# Mutational analysis of an antibody Fv against a Pseudomonas protein

The target is the polyhydroxyalkanoic acid system protein from Pseudomonas.

Target sequence: MAQEISITRFHALGLELAMDKARALVTDLSQQYGLKHQWSGNNASVKHGLTGITGQLKVAEDELRVYVDLNFLQRALKGLIEAEINKVLDSALT

Starting Fv, with heavy chain (HC) and light chain (LC) each numbered sequentially: VH: EVQLQESGPSLVKPSQTLSLTCSVTGDSITSGIWSWIRKFPGNKLEYMGYINPEGDTAYHPSLKSRISITRDTSKNQHYLQLSSVTTEDTATYYCANLNKDYWGEGTLVTVSA VL: DIVLTQSPATLSVTPGDSVSLSCRASQSVLFFFHWYQQKSHESPRLLIKYASILQSGIPSRFSGSGSGTDFTLSINSVETEDFGMYFCQQAANDHITFGGGTKLEIK

Co-folded model of the target and the binder:
Amino acid sequence: MAQEISITRFHALGLELAMDKARALVTDLSQQYGLKHQWSGNNASVKHGLTGITGQLKVAEDELRVYVDLNFLQRALKGLIEAEINKVLDSALT
Amino acid sequence: EVQLQESGPSLVKPSQTLSLTCSVTGDSITSGIWSWIRKFPGNKLEYMGYINPEGDTAYHPSLKSRISITRDTSKNQHYLQLSSVTTEDTATYYCANLNKDYWGEGTLVTVSA
Amino acid sequence: DIVLTQSPATLSVTPGDSVSLSCRASQSVLFFFHWYQQKSHESPRLLIKYASILQSGIPSRFSGSGSGTDFTLSINSVETEDFGMYFCQQAANDHITFGGGTKLEIK
Repeated sequence: MAQEISITRFHALGLELAMDKARALVTDLSQQYGLKHQWSGNNASVKHGLTGITGQLKVAEDELRVYVDLNFLQRALKGLIEAEINKVLDSALT
Repeated sequence: EVQLQESGPSLVKPSQTLSLTCSVTGDSITSGIWSWIRKFPGNKLEYMGYINPEGDTAYHPSLKSRISITRDTSKNQHYLQLSSVTTEDTATYYCANLNKDYWGEGTLVTVSA
Repeated sequence: DIVLTQSPATLSVTPGDSVSLSCRASQSVLFFFHWYQQKSHESPRLLIKYASILQSGIPSRFSGSGSGTDFTLSINSVETEDFGMYFCQQAANDHITFGGGTKLEIK
């Protein structure tokens, strides 16, 4: 059972603008890291094929939720991954 | 115990196709990512490409027009084909699963007229 | 492609010396970065995964640090079995690349 990362970020952008920023973010990260991604409504799923790391981004009117599944070895990286996610969210939501 | 063994010709003429086989025992080739890497004279490593569990491949851009990685899951083997070889393709060729740190012993292929 | 530049190309040391090997990436690879050792007539061996995670069976004199673009492999008190080639590798995207290598040799 993989260790799950769960991050909630509140925002005042409203759903449409938040979705625009989320789509740009997922596109940029996918290009940079070779992620496969799929959108279903206001939710994106992503996978880093070489490591098997998977994530979900859920966009709502007043918040973003990010979930990441990690395998046993990758749990040692949890703090680093959380820090990077928070840095990316800080940049995207300002 | 997982073992990877490369096999194929040790000498190939320019313009021919280099064909190598990786035989895997102790694990299934549908369980993970299986790669080819080569080491040139002078100790430079080049990642050539992989085949994943779904059968999808990815190749080094410089090789994209000449390389093919395939597999036969019933034989638990994966294969490298490199077409139109030149003397610059002389190298030791390894098959590997990098995520699990599995490597074959490597096979030297010399391309010479 | 992401270019990995290793320095120095050759490092001549006496057993017992402590050394550091450098690898710089042309763009951020975060922690999708690994160190390999290859001794003469052997296949490569993974030493450090995800920049800093020492692999099972690897002596504790090896350590890795860095993230993003600058990475270091450190060997405290080099032993005779440590001589050989060291390669960095990134797996941030599907176009995996290796560095040009550092040869660790006896002075």

All structures and effects on binding described here are computed, and none has been measured.

## 1. LC L30F

LC L30F is predicted to leave binding about the same. In CDR-L1, leucine lies against target Y33 and E84, whereas phenylalanine meets target I81 and E84. The ring seems to trade one contact for another, and the starting design remains the parent.

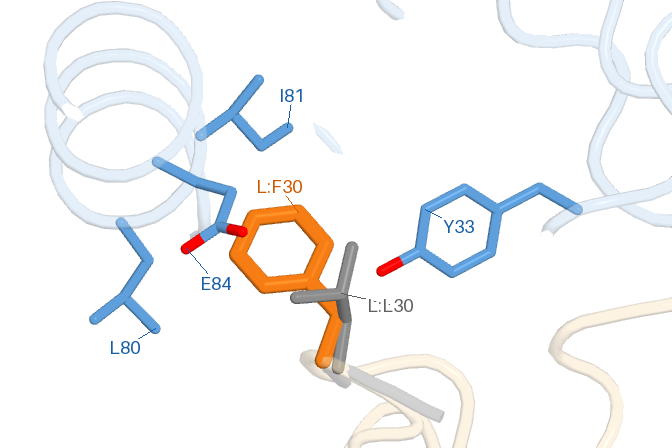
LC L30F, with the old side chain in gray, the new one in orange, and target Y33, L80, I81 and E84 in blue. These views use one predicted model apiece and draw its polar contacts as dashes; the text goes by what most predictions agree on, which may be fewer bonds.

## 2. LC V29I+L30F+Y50F

LC V29I+L30F+Y50F is predicted to weaken binding and is dropped. In the parent, LC Y50 of CDR-L2 contacts target T51, L73, Q74 and L77 and hydrogen-bonds to Q74. Phenylalanine lacks the tyrosine hydroxyl, a plausible cost, but the variant has no reliable bound model and the cause is not isolated.

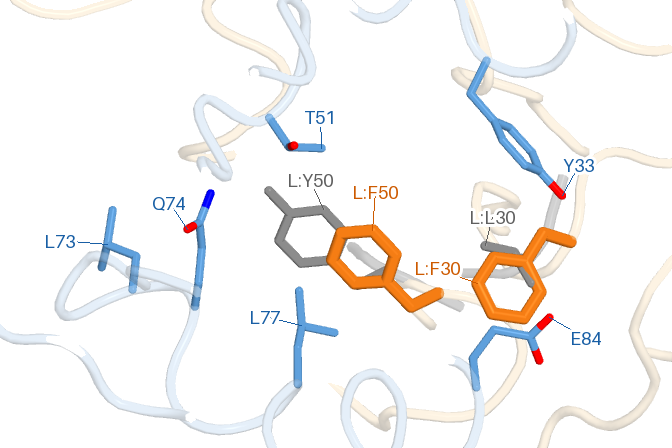
LC L30F+Y50F with target Y33, T51, L73, Q74, L77 and E84.

## 3. LC Y50N+D94S

Together, LC Y50N+D94S are predicted to weaken binding greatly, so the parent stands. LC D94 in CDR-L3 only grazes target L50, leaving little contact to lose. The new contacts are uncertain, but replacing the broad LC Y50 ring with a short amide is the likelier cause.

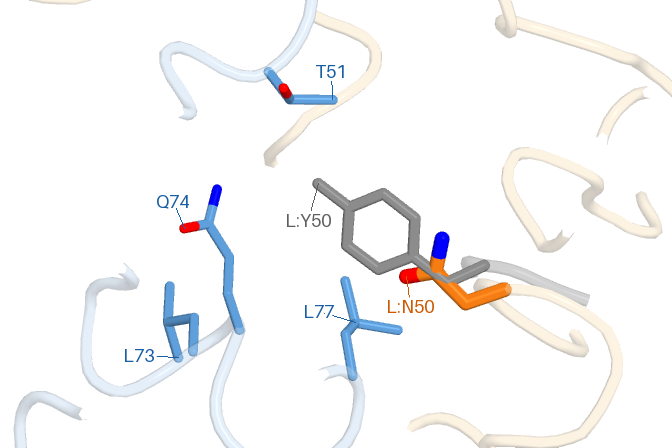
LC Y50N beside target T51, L73, Q74 and L77.

## 4. HC Y50N + LC L30W+Y50L

HC Y50N + LC L30W+Y50L is predicted to weaken binding sharply and is discarded. It removes the CDR-H2 ring resting on target L50 and the CDR-L2 tyrosine bonded to target Q74, while adding bulk near target Y33 and E84. With no dependable complex to inspect, any of these could be responsible.

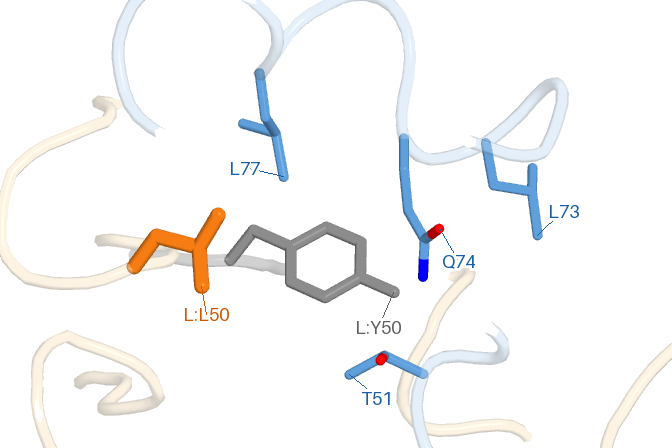
LC Y50L with target T51, L73, Q74 and L77.

## 5. LC F32S

The single mutation LC F32S is predicted to weaken binding severely and is not kept. This CDR-L1 phenylalanine sits among target Y33, H48, T51 and I53. The variant cannot be placed with confidence, but serine is probably too small and polar to cover that partly aromatic surface.

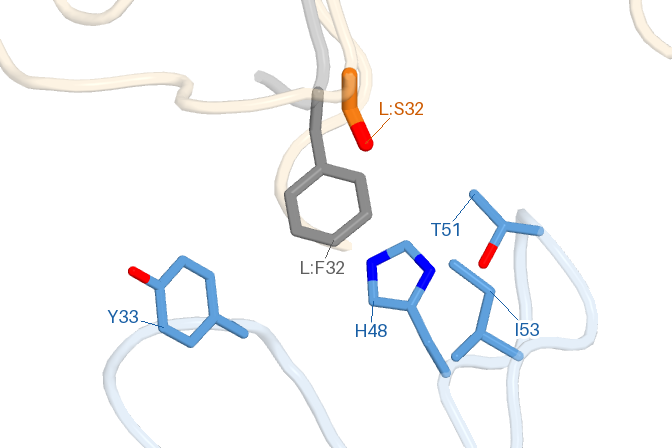
LC F32S among target Y33, H48, T51 and I53.

## 6. LC Y50V+A92T

With LC Y50V+A92T, binding is predicted to weaken greatly, and the parent is retained. Valine offers neither the reach nor the hydroxyl of tyrosine. In CDR-L3, LC A92 touches target Y33 and its backbone hydrogen-bonds to target H48, a close approach that branched threonine might disturb. No reliable structure distinguishes these explanations.

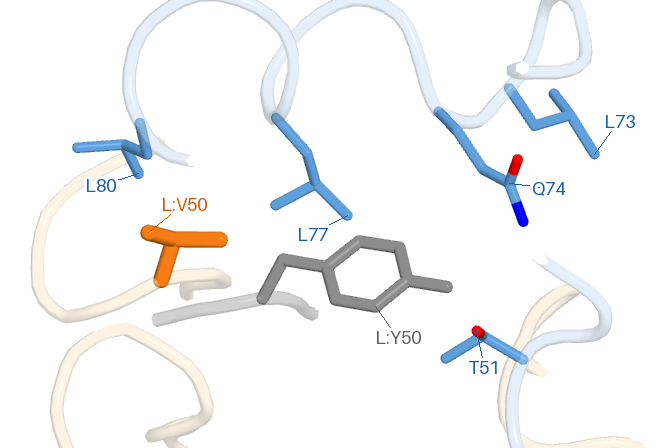
LC Y50V near target T51, L73, Q74, L77 and L80.

## 7. LC Y50R

On its own, LC Y50R is predicted to weaken binding sharply and is rejected. Arginine can donate hydrogen bonds, but its charged, flexible side chain is presumably a poor substitute for a ring beside target L73 and L77. Its bound position is unresolved.

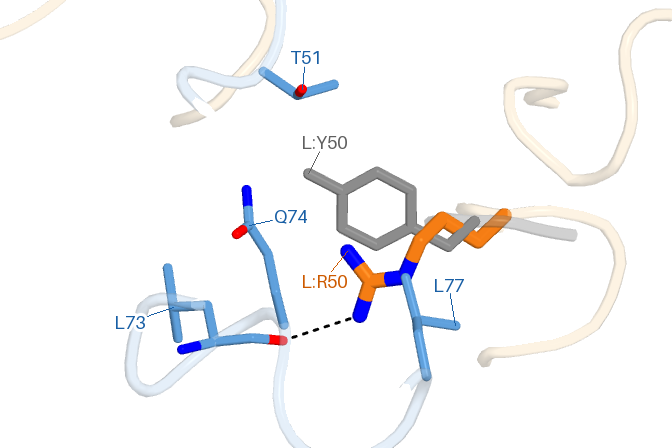
LC Y50R with target T51, L73, Q74 and L77.

## 8. LC Y50S

LC Y50S is predicted to weaken binding greatly, and the parent keeps tyrosine. No trustworthy complex emerges. A hydroxyl alone appears insufficient, probably because the ring both covers the target leucines and carries that group out to target Q74.

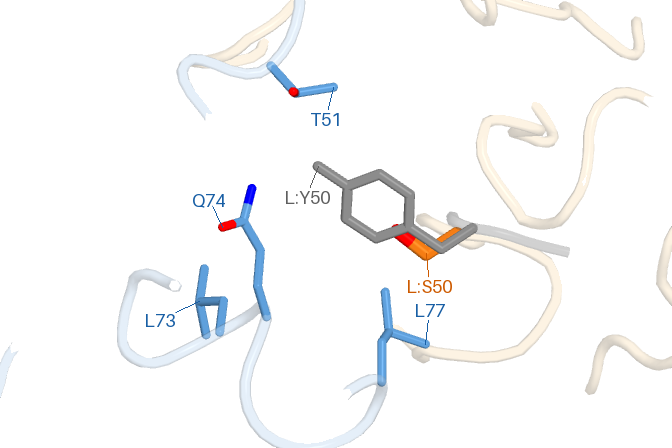
LC Y50S beside target T51, L73, Q74 and L77.

## 9. LC A91F

LC A91F is predicted to strengthen binding and becomes the parent. The CDR-L3 alanine scarcely reaches target H48 and L50, while phenylalanine rests against target T51. The ring likely fills spare room at the interface, outweighing the loss of contact between LC Y50 and target L73.

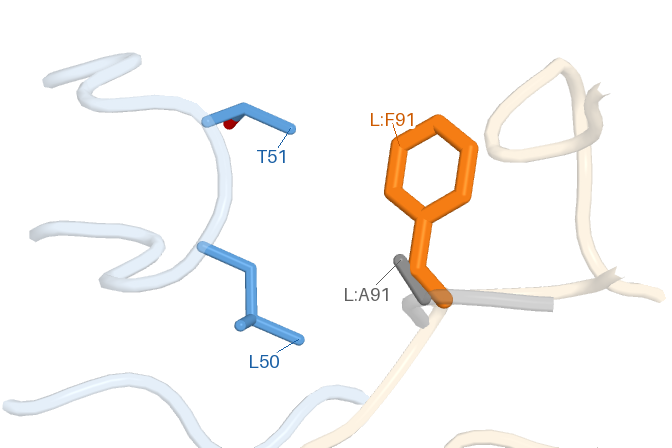
LC A91F with target L50 and T51.

## 10. LC Q55E

Predicted binding is essentially unchanged by LC Q55E, which is not adopted. Neither residue at this CDR-L2 position contacts the target consistently, so the added charge has no evident partner. Nearby, LC I53 loses contact with target L77 at no apparent cost.

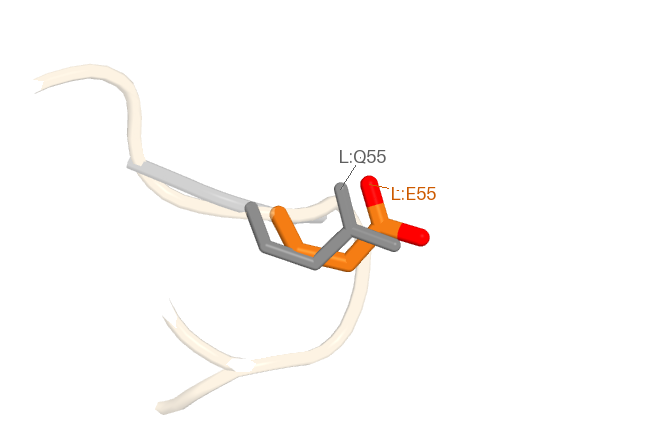
LC Q55E, with no target residue close enough to be drawn.

## 11. LC S28Y+D94E

The pair LC S28Y+D94E is predicted to strengthen binding, and both are carried forward. In CDR-L1, serine only brushes target Q32 and Y33, whereas tyrosine lies against target E84 and hydrogen-bonds to it. LC E94 stays marginal, near target G34 and L50. The contacts point to the tyrosine, although this step does not separate the two.

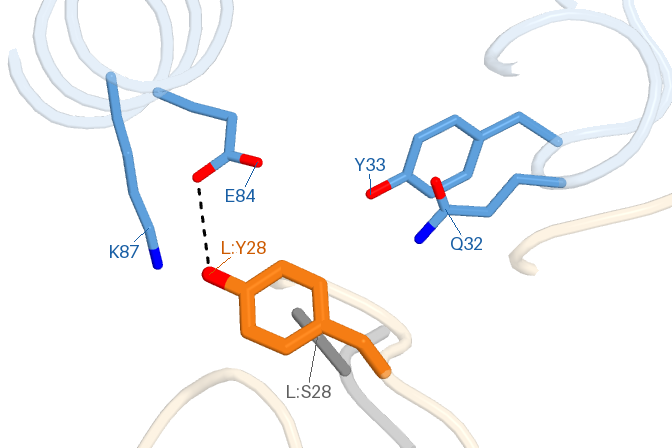
LC S28Y with target Q32, Y33, E84 and K87.

## 12. LC I53L

LC I53L is predicted to have little effect on binding, and the parent is unchanged. In CDR-L2, leucine keeps the contact with target L77 and adds target A76. The two similarly sized aliphatic residues seem to suit this nonpolar helical surface about equally.

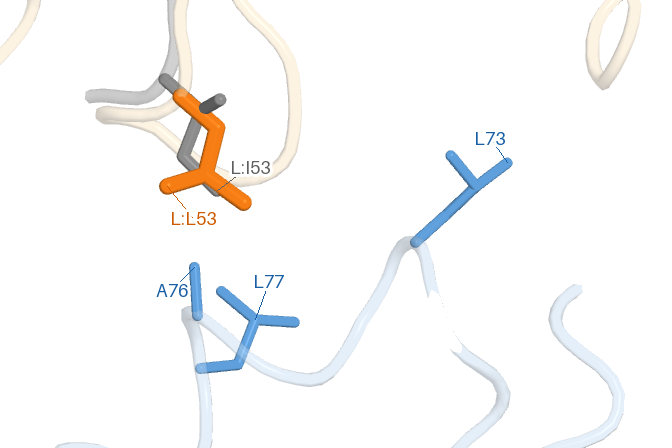
LC I53L beside target L73, A76 and L77.

## 13. LC E94D

The reversion LC E94D leaves predicted binding about level, so glutamate stays. Glutamate skims target G34 and L50, and aspartate only the latter. This indifference suggests that LC S28Y supplies the gain in step 11.

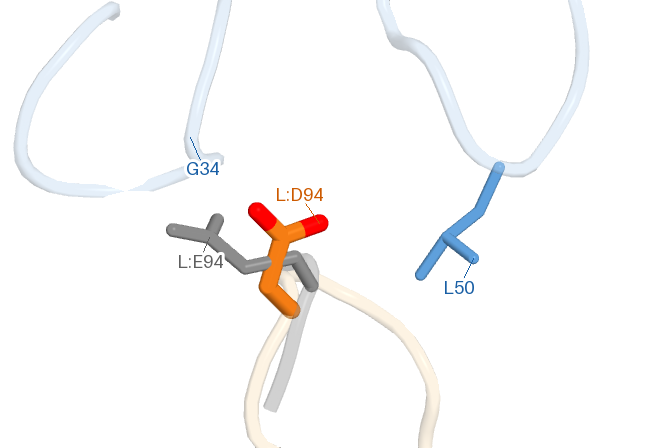
LC E94D near target G34 and L50.

## 14. HC Y50D + LC Y50F

HC Y50D + LC Y50F is predicted to weaken binding greatly and is set aside. The Fv docks differently: HC position 50 leaves target L50, and its aspartate forms a hydrogen bond with target Q74 and a salt bridge with target R75. LC position 50 shifts from target L77 to L80, I81 and E84. These new contacts apparently do not compensate for the original arrangement, though neither mutation can be singled out.

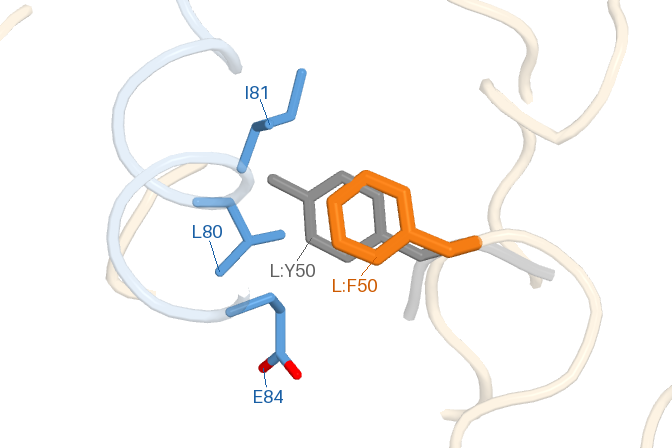
LC Y50F with target L80, I81 and E84, the old binder superimposed on the new pose.

## 15. LC Y28L+I96F

Binding is predicted to weaken severely with LC Y28L+I96F, and neither is kept. A leucine side chain cannot reproduce the hydrogen bond from LC Y28 to target E84. In CDR-L3, phenylalanine may crowd target L50, which LC I96 already touches. Both readings are tentative because the bound geometry is uncertain.

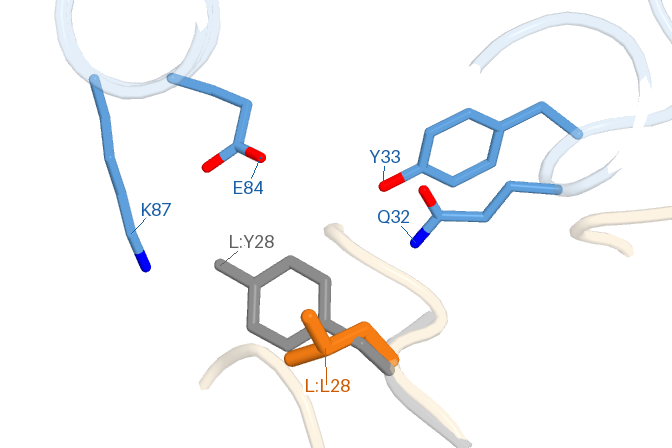
LC Y28L superimposed on the parent's pose, with target Q32, Y33, E84 and K87.

## 16. LC V29I

LC V29I is predicted to strengthen binding and joins the parent. Valine makes no consistent target contact, and isoleucine only grazes target Y33. Meanwhile, LC Y28 gains a backbone hydrogen bond with target Q32, and LC L30 loses contact with target Y33. The benefit may therefore come from a small adjustment of CDR-L1. In hindsight, LC Y50F is the likeliest liability in step 2, although the background differs.

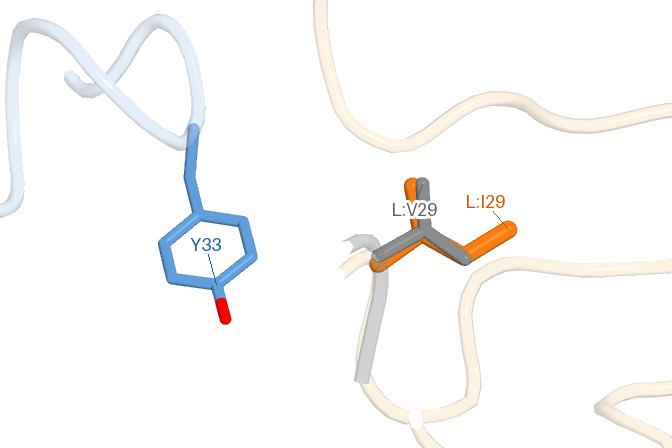
LC V29I next to target Y33.

## 17. LC F33L+S52L+I53L

In combination, LC F33L+S52L+I53L are predicted to strengthen binding and define the new parent. LC L53 adds target L73 to the A76 and L77 contacts that isoleucine makes in this background, and LC L52 comes into light contact with target L80. LC position 33 has no steady target contact either way, and LC Y50 loses its packing against target Q74 but keeps the hydrogen bond. Broader nonpolar coverage may explain the gain, but no single mutation can be credited, and LC I53L alone is neutral in step 12.

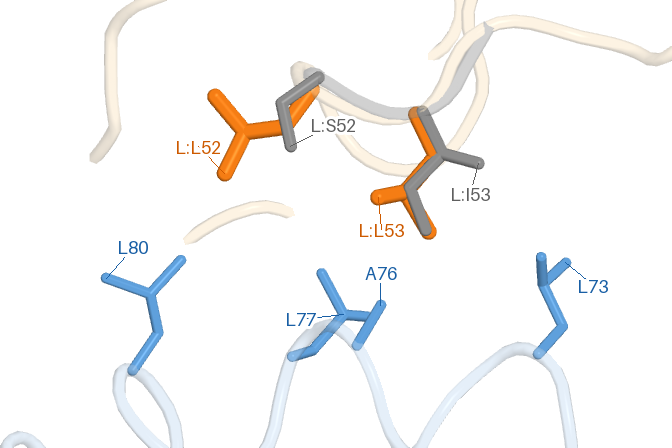
LC S52L+I53L with target L73, A76, L77 and L80.

## 18. LC L30Y+Y50M+L53W

LC L30Y+Y50M+L53W is predicted to weaken binding sharply, so the parent stands. Methionine removes the ring against target T51 and L77 and the hydroxyl available to target Q74. Tyrosine and tryptophan add bulk near target E84 and the L73, A76 and L77 patch, respectively. The complex is too uncertain to apportion the loss.

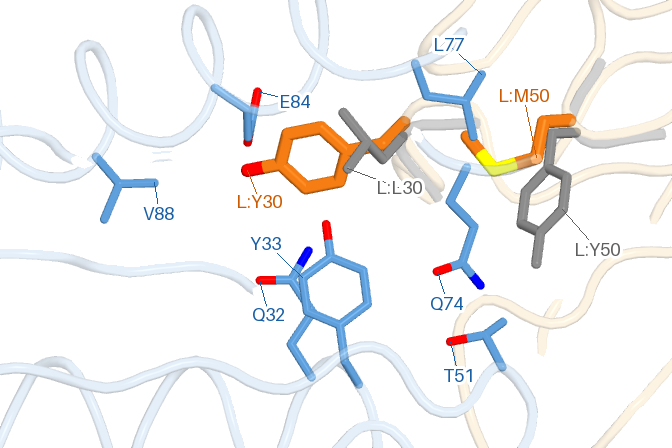
LC L30Y+Y50M superimposed on the parent's pose, with target residues including Y33, T51, Q74, L77 and E84.

## Final design

The best design comes from step 17 and carries LC S28Y+V29I+F33L+S52L+I53L+A91F+D94E. Relative to the start, this set is predicted to strengthen binding greatly, and the interface is modelled with confidence.

Final sequence: VH: EVQLQESGPSLVKPSQTLSLTCSVTGDSITSGIWSWIRKFPGNKLEYMGYINPEGDTAYHPSLKSRISITRDTSKNQHYLQLSSVTTEDTATYYCANLNKDYWGEGTLVTVSA VL: DIVLTQSPATLSVTPGDSVSLSCRASQYILFFLHWYQQKSHESPRLLIKYALLLQSGIPSRFSGSGSGTDFTLSINSVETEDFGMYFCQQFANEHITFGGGTKLEIK

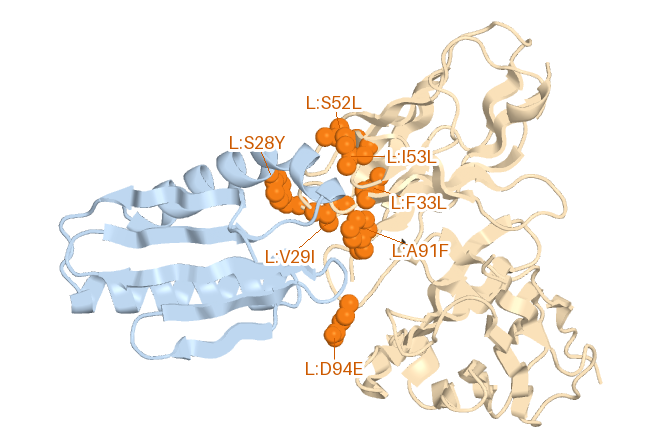
The final complex, with the target in pale blue, the binder in pale orange and the mutated side chains as orange spheres.

## What the target favors

The predictions favor an aromatic light-chain surface: LC F32 against target Y33, H48 and T51, LC F91 against target T51, and LC Y50 against target T51 and L77 with a hydrogen bond to Q74. They also favor a long hydrogen-bonding side chain at LC position 28, where tyrosine reaches target E84 and K87 in the final model.

Nonpolar residues suit the target's helical face from L73 to I81, which LC L53 and the unvaried LC F31 cover. Target L50 is held by HC I33, HC Y50 and LC I96, with HC N99 bonding to its backbone, while the backbones of LC F91 and A92 bond to target H48. Isoleucine is preferred to valine at LC position 29, and LC positions 30, 55 and 94 tolerate conservative changes.

The predictions argue against shrinking LC F32 to a small polar residue and, most consistently, against replacing LC Y50. Every variant lacking that tyrosine is predicted to bind more weakly, although only arginine and serine are tested alone.